# Nanobody swaps against an archaeal cyclophilin-like protein

The target is an archaeal protein containing a cyclophilin TM1367-like domain, and the binder is a 113-residue nanobody (VHH).

Target sequence: MNVYRVSNVEQLVRVIIDNKQLKVKLLREKNPIVCERFMSILPLEGTALTRNSEIFFIIPHSLGRGKLTNEVKAGDVAYWPMENSISFFYNDSKTQGNVIIFGKIIDGLEQIRGLTGVFTIRVEKIS

Starting nanobody: EVQLVESGGGVVQPGGSLRLSCVASRITSNLLLMAWYRQTPGNQRDWLATINIFGITFYADSVKGRFTVSRDNAKNTVYLQMNSLRPEDTALYYCRDQVNLYWGQGTLVTVSS

The two are predicted to dock like this:
């Protein structure tokens, strides 16, 4: 039964930004390489910053290649190959430079909408 | 508030080198994440290179091996060393603060014989 489900059909991660918790679903069908590499480097800890309509943090590893876009929607979780960072978007926008969307915030988005400043961030597997 | 001023552009022959500088205002900048872009008329600005506060660098495939980004934190300055220049490198070059989203005014590089 579970052999075909080893392909991570429901890859969920918890993102903790200071005292706020988000649940993120990975979009493996869209960008399987980035999703796989992201899961392989968890747990992650870092310092998150805000810019425009996103919270982001720099990661120490490349997540590989994927489908590039400069159009994002609220709730998108994306990888920036040009800076090795992960962003949690809380508004629709066009980015300066291309990103690879590999996840979607499925719970907690309203907790981060409009935040500014510097935060601690942790990312960990749920399952 | 961050003001970014690029300098070092000019005219150079193919195969030549130039070093661009980007000086940031000390008052509001810590240069956490800085990038270089370039733009030709009628086109979008193309990302070239990024450097973070720890000195870790990232490059577009089109310039990897020819361009080197570096920083001098004491001078609030980021540099782009451009070697083996080609006519297609002719463009207006911008630095950008990727955190505060400020652009510089640009410096023109012309590669022509």
């Amino acid at each position: 039964m579970n052999v075909y489900r080893v392909s991570n059909v429901e890859q969920l991660v918890r993102v903790i930004i200071d005292n706020k918790q988000l649940k993120v679903k990975l979009l493996r069908e869209k960008n399987p390489i980035v999703c796989e590499r992201f899961m392989s480097i968890l747990p992650l800890e870092g310092t998150a910053l805000t810019r425009n309509s996103e919270i982001f943090f720099i990661i120490p590893h490349s997540l590989g290649r994927g489908k590039l876009t400069n159009e994002v929607k609220a709730g998108d979780v994306a990888y920036w190959p040009m800076e090795n960072s992960i962003s949690f978007f809380y508004n629709d926008s066009k980015t300066q430079g291309n990103v690879i969307i590999f996840g979607k915030i499925i719970d907690g988005l309203e907790q981060i909408r409009g935040l500014t400043g510097v935060f601690t961030i942790r990312v960990e597997k749920i399952s | 508030e961050v003001q970014l001023v690029e300098s070092g552009g000019g005219v150079v022959q193919p195969g030549g080198s130039l070093r661009l500088s980007c000086v940031a205002s000390r008052i509001t900048s810590n240069l956490l994440l800085m990038a270089w872009y370039r733009q030709t008329p009628g086109n979008q600005r193309d990302w070239l290179a990024t450097i973070n506060i720890f000195g870790i660098t990232f490059y577009a495939d089109s310039v990897k091996g020819r361009f080197t980004v570096s920083r001098d934190n004491a001078k609030n300055t980021v540099y782009l060393q451009m070697n083996s220049l080609r006519p297609e490198d002719t463009a207006l070059y911008y630095c950008r603060d990727q955190v505060n989203l400020y652009w510089g005014q640009g410096t023109l590089v012309t590669v022509s014989s």

The site combines target strands, including R51, F56, I58, I59 and N84, with loops carrying P60, R65, P81, M82, E83 and Q96. Numbering is sequential along each chain and follows no antibody scheme.

All structures and effects on binding here are computational judgments from a model of the interface, not measurements. Each round is compared with the baseline, the best design up to that point.

## Round 1: L33N

L33N in CDR1 ranks far lower than the starting design. The leucine rests against target E83, whereas the asparagine variant has no reliably modelled pose. A polar amide may be a poor substitute for that nonpolar surface.

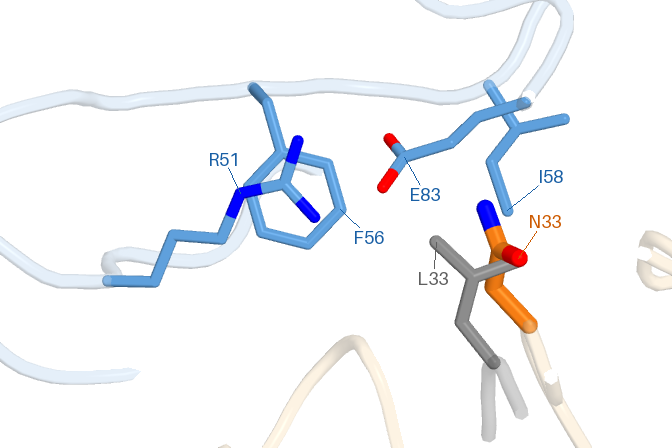
L33N near target R51, F56, I58 and E83, with the old side chain gray, the new one orange and target residues blue. Here and below, any dashes link polar atoms that lie close in one sampled model; the text goes by what most predictions agree on, which may be fewer bonds.

## Round 2: Q98E

Q98E in CDR3 is computed to be strongly unfavorable. The glutamine hydrogen-bonds to target E83 and, through its backbone, to target R51. The variant cannot be placed with confidence, plausibly because glutamate trades a hydrogen-bond donor for a negative charge beside E83.

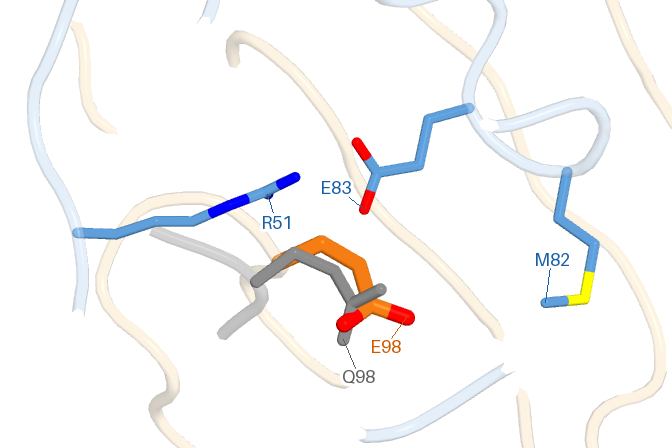
Q98E beside target R51, M82 and E83.

## Round 3: Q98N

Q98N ranks higher and becomes the baseline. The shorter amide keeps the backbone bond to target R51 but loses the bond to E83, and framework Y37 leaves target Q96. These losses do not explain the gain.

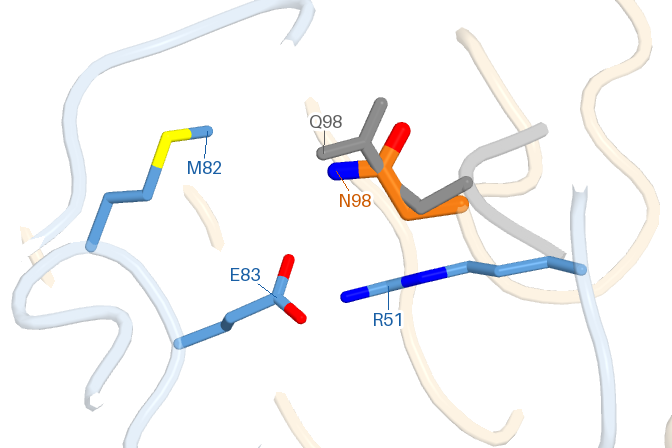
Q98N beside target R51, M82 and E83.

## Round 4: R96Y

With R96Y in CDR3, the design ranks far lower. The arginine lies against target Q96, and the tyrosine variant yields no dependable pose. A rigid ring may be hard to accommodate in this particular baseline.

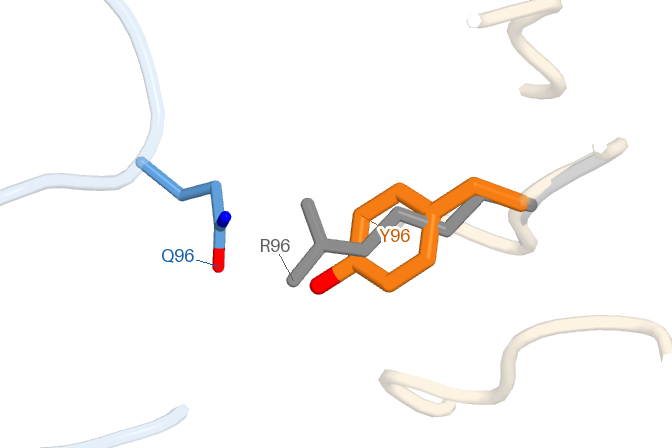
Binder swap R96Y near target Q96.

## Round 5: T50F

The CDR2 swap T50F is computed to be highly unfavorable. Threonine hydrogen-bonds to the backbone of target M82 and touches E83. Phenylalanine has no hydroxyl and probably crowds this loop, though no trustworthy pose is available to confirm it.

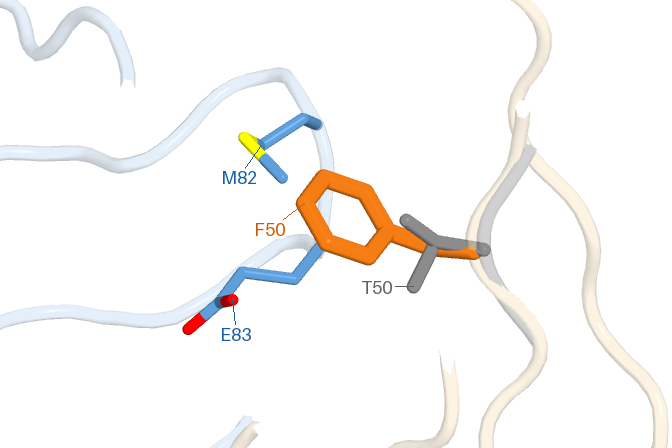
T50F near target M82 and E83.

## Round 6: F54L

F54L, also in CDR2, ranks lower. The phenylalanine covers target I58, I59 and P60, while leucine makes no lasting contact. Binder N52 and I53 also lose touch with I58, suggesting that a broad ring helps seat the whole loop on this nonpolar patch.

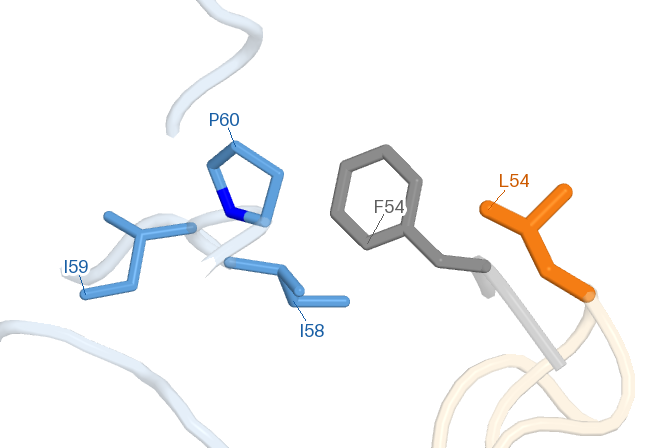
F54L near target I58, I59 and P60.

## Round 7: N52M

Swapping CDR2's asparagine with N52M sends the design far lower in rank. The asparagine sits against target I58 and hydrogen-bonds to the backbone of E83. The methionine variant has no settled pose; its longer side chain, lacking an amide, likely fits this spot poorly.

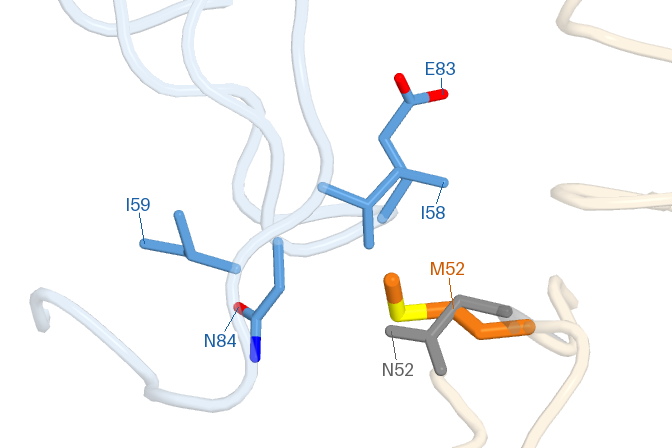
Binder swap N52M near target I58, I59, E83 and N84.

## Round 8: F58N

F58N in CDR2 is computed to be strongly favorable and joins N98 in the baseline. Phenylalanine simply leans on target M82, E83 and N84. Asparagine stays against M82 while hydrogen-bonding to N84 and to the backbone of P81 and M82. The likely benefit is that an amide satisfies polar groups that a ring can only cover.

Elsewhere, binder R96 gains a hydrogen bond to target Q96, and N98 gains one to target E83. Framework K64 also comes near the like-charged target R65.

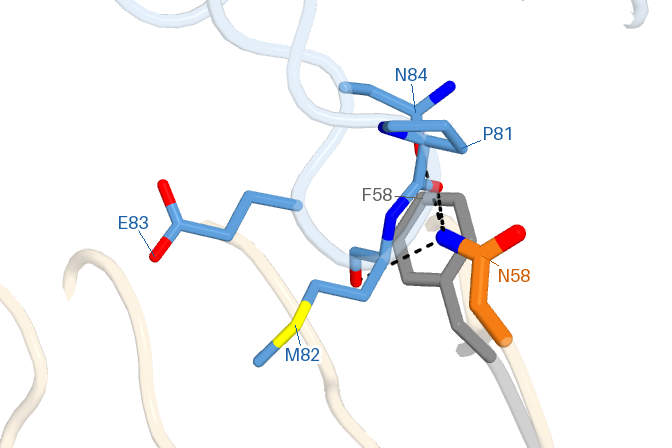
F58N beside target P81, M82, E83 and N84.

## Round 9: F54Y

F54Y ranks about level with the baseline and is not carried forward. Tyrosine covers target I58, I59 and P60 just as phenylalanine does, and binder K64 moves away from target R65. The ring appears to do the work, with no evident gain from the hydroxyl.

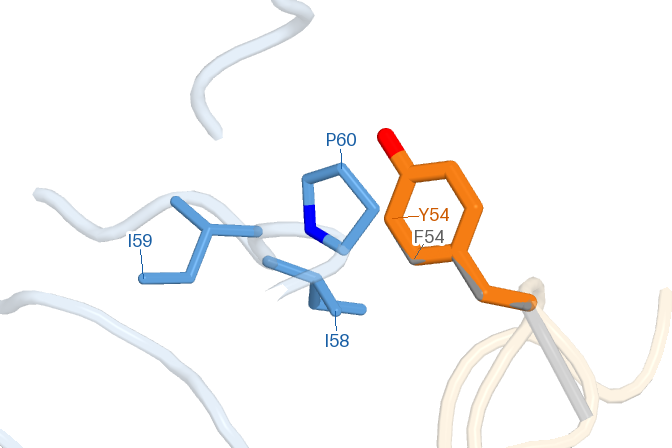
F54Y beside target I58, I59 and P60.

## Round 10: N30P and F54Y

Together, N30P and F54Y rank lower. Position 30 in CDR1 has no steady target contact before or after, and Y54 keeps the ring's contacts. Binder L32 gains contact with target L49, but I53 leaves target I58, N98 loses its bond to E83, and K64 parts from R65. Since F54Y alone is neutral, the proline is the likely cause, perhaps by constraining CDR1.

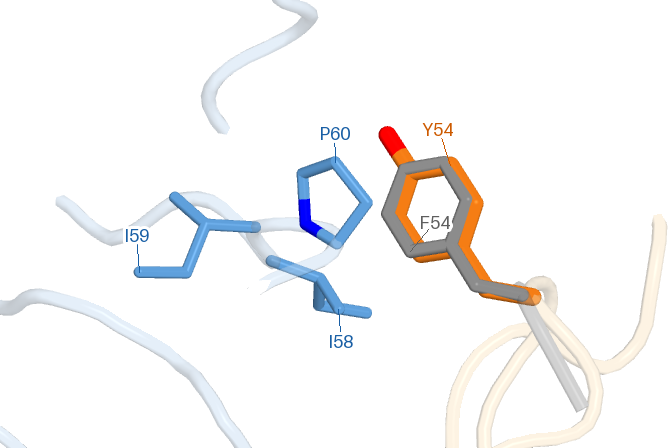
F54Y beside target I58, I59 and P60.

## Round 11: N52Q

N52Q is computed to be strongly unfavorable. Glutamine only grazes target T47 and I58, the bond to the E83 backbone disappears, and the nanobody shifts. Binder L33 moves from target E83 to F56, while Y37 meets target M82 and N58 meets target I58. Binder T50 loses its hold on M82. Alongside N52M, this suggests that an amide is not enough and that the position needs asparagine's short reach.

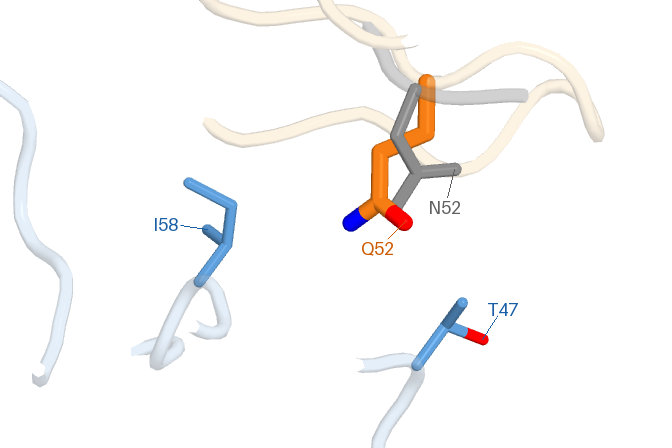
Binder swap N52Q near target T47 and I58.

## Round 12: L32P and N98L

The pair L32P and N98L ranks far lower. In the baseline, L32 in CDR1 brushes target L49 and I58, and N98 bonds to target R51 and E83. The variant gives no credible pose. Proline could distort CDR1, and leucine's side chain cannot hydrogen-bond to E83, but the effects cannot be separated.

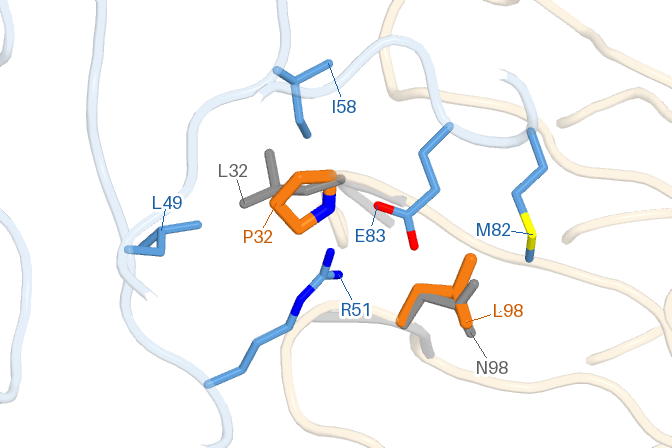
N98L and L32P near target L49, R51, I58, M82 and E83.

## Round 13: S29G and N98R

S29G with N98R is computed to be favorable, and both swaps enter the baseline. Neither serine nor glycine at CDR1 position 29 holds a target contact. R98 keeps the backbone bond to target R51 and forms a salt bridge with E83, where asparagine had a hydrogen bond. It also lies along M82 and bonds to the backbone of target Q96. These contacts may outweigh the nearby positive charge of R51, but neither swap is tested alone, so the credit stays with the pair.

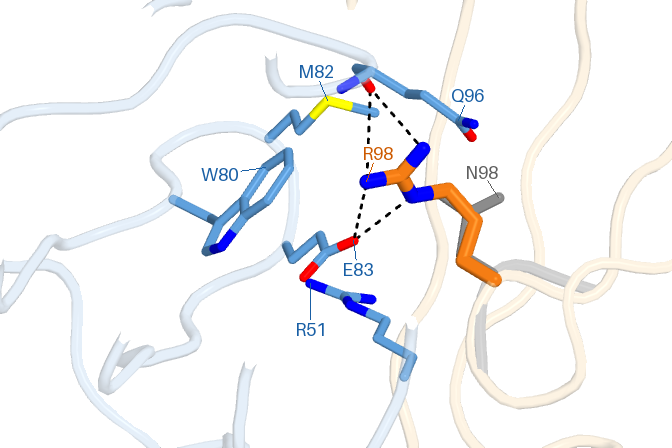
N98R among target R51, W80, M82, E83 and Q96.

## Round 14: R98Y

R98Y ranks far below the new baseline. Tyrosine keeps the backbone bond to target R51 and rests on M82 and E83, but loses the salt bridge and the bond to target Q96. Binder T50's bond to M82 also goes, while L33 and V99 leave target I58 and F56, respectively. Bulk apparently cannot replace arginine's polar contacts.

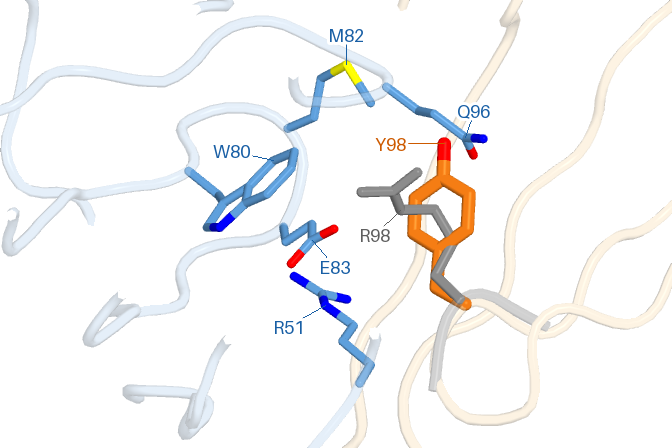
R98Y among target R51, W80, M82, E83 and Q96.

## Round 15: R98D

R98D is computed to be highly unfavorable. The backbone bond to target R51 survives, but a negative charge now faces E83 in place of the salt bridge. Binder L33 and I53 lose target I58, and R96 loses its bond to target Q96. As with Q98E, repulsion from E83 is a likely cause.

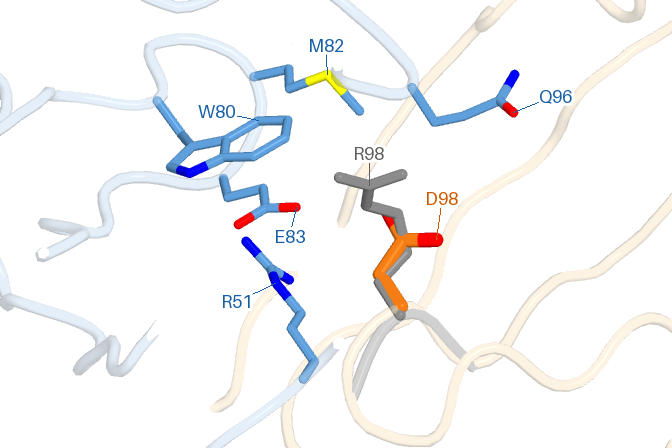
R98D among target R51, W80, M82, E83 and Q96.

## Round 16: R96Y

On the present baseline, R96Y leaves the rank essentially unchanged and is not kept. Tyrosine hydrogen-bonds to target Q96, as arginine does, and also lies against it. The contrast with round 4 suggests that tolerance here depends on the rest of the binder, which has since gained G29, N58 and R98.

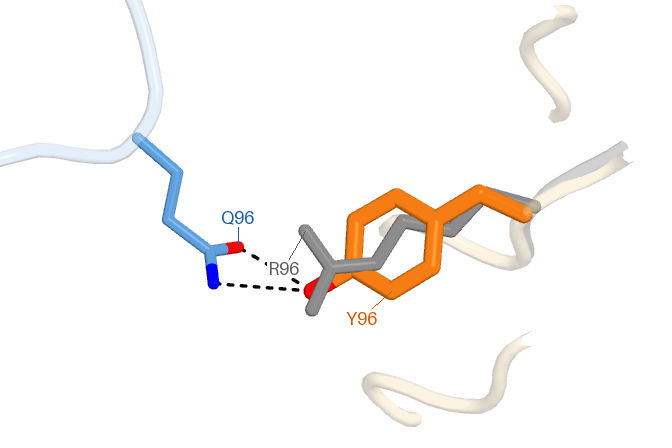
Binder swap R96Y beside target Q96.

## Round 17: I53L and F54R

Combining I53L and F54R in CDR2 ranks far lower. Baseline I53 touches target I58, and F54 spans I58, I59 and P60; the variant's placement is uncertain. Putting a charge on this nonpolar patch is a plausible cost, although the leucine may contribute.

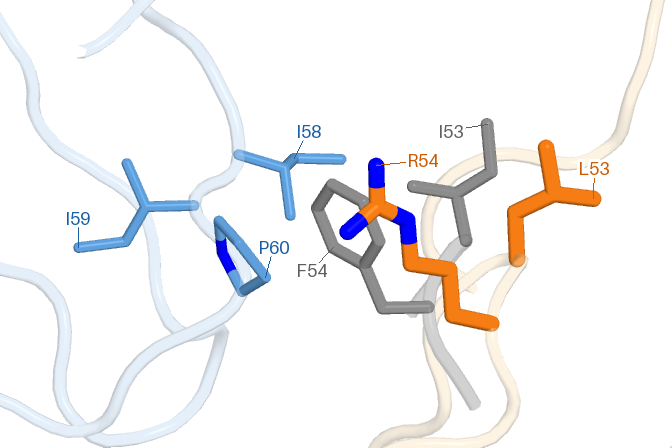
F54R and I53L near target I58, I59 and P60.

## Round 18: F54M and N58V

F54M with N58V is computed to be strongly unfavorable, and no reliable pose emerges. Methionine removes the ring that covers target I58, I59 and P60, while valine cannot make asparagine's side-chain bonds to target P81, M82 and N84. Either loss could be responsible.

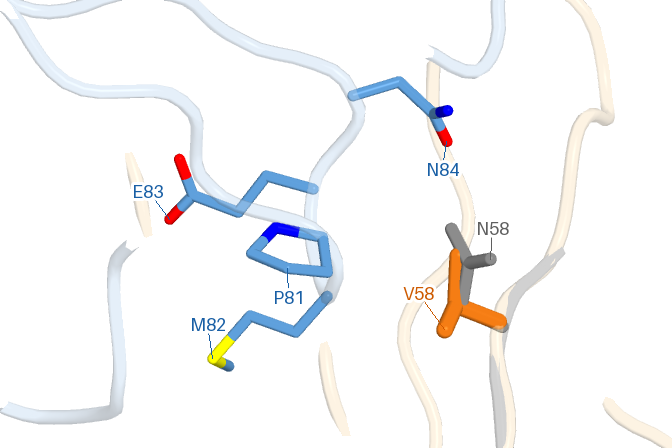
N58V near target P81, M82, E83 and N84.

## The final design

The best design overall comes from round 13 and differs from the start by S29G, F58N and Q98R. It ranks far higher than the starting nanobody, and its interface is predicted with confidence.

Final nanobody: EVQLVESGGGVVQPGGSLRLSCVASRITGNLLLMAWYRQTPGNQRDWLATINIFGITNYADSVKGRFTVSRDNAKNTVYLQMNSLRPEDTALYYCRDRVNLYWGQGTLVTVSS

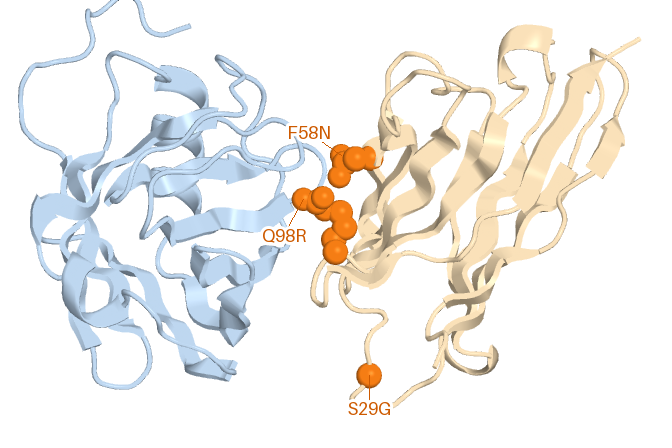
The whole final complex, with the target pale blue, the binder pale orange and side chains that differ from the start as orange spheres.

## What this target wants

The predictions favor short polar side chains along the target's P81 to N84 stretch. Binder T50, N52 and N58 all hydrogen-bond to its backbone, and N58 also bonds to N84. Longer or bulkier replacements at 50 and 52 fare badly, and asparagine far outranks phenylalanine at 58.

On the target's I58 to P60 patch, the predictions favor an aromatic ring at binder position 54, either phenylalanine or tyrosine. Nonpolar L33, I53 and I56 surround it, and V99 covers target L49 and F56.

At binder position 98, the best modelled design has an arginine that pairs with target E83 and reaches the backbone of target Q96, while its own backbone bonds to R51. Position 96 accepts arginine or tyrosine, though tyrosine is tolerated only in the later background.

The predictions argue against an acid or tyrosine at binder position 98, asparagine at 33 and leucine at 54. Prolines in CDR1 also look risky, although they appear only in paired swaps.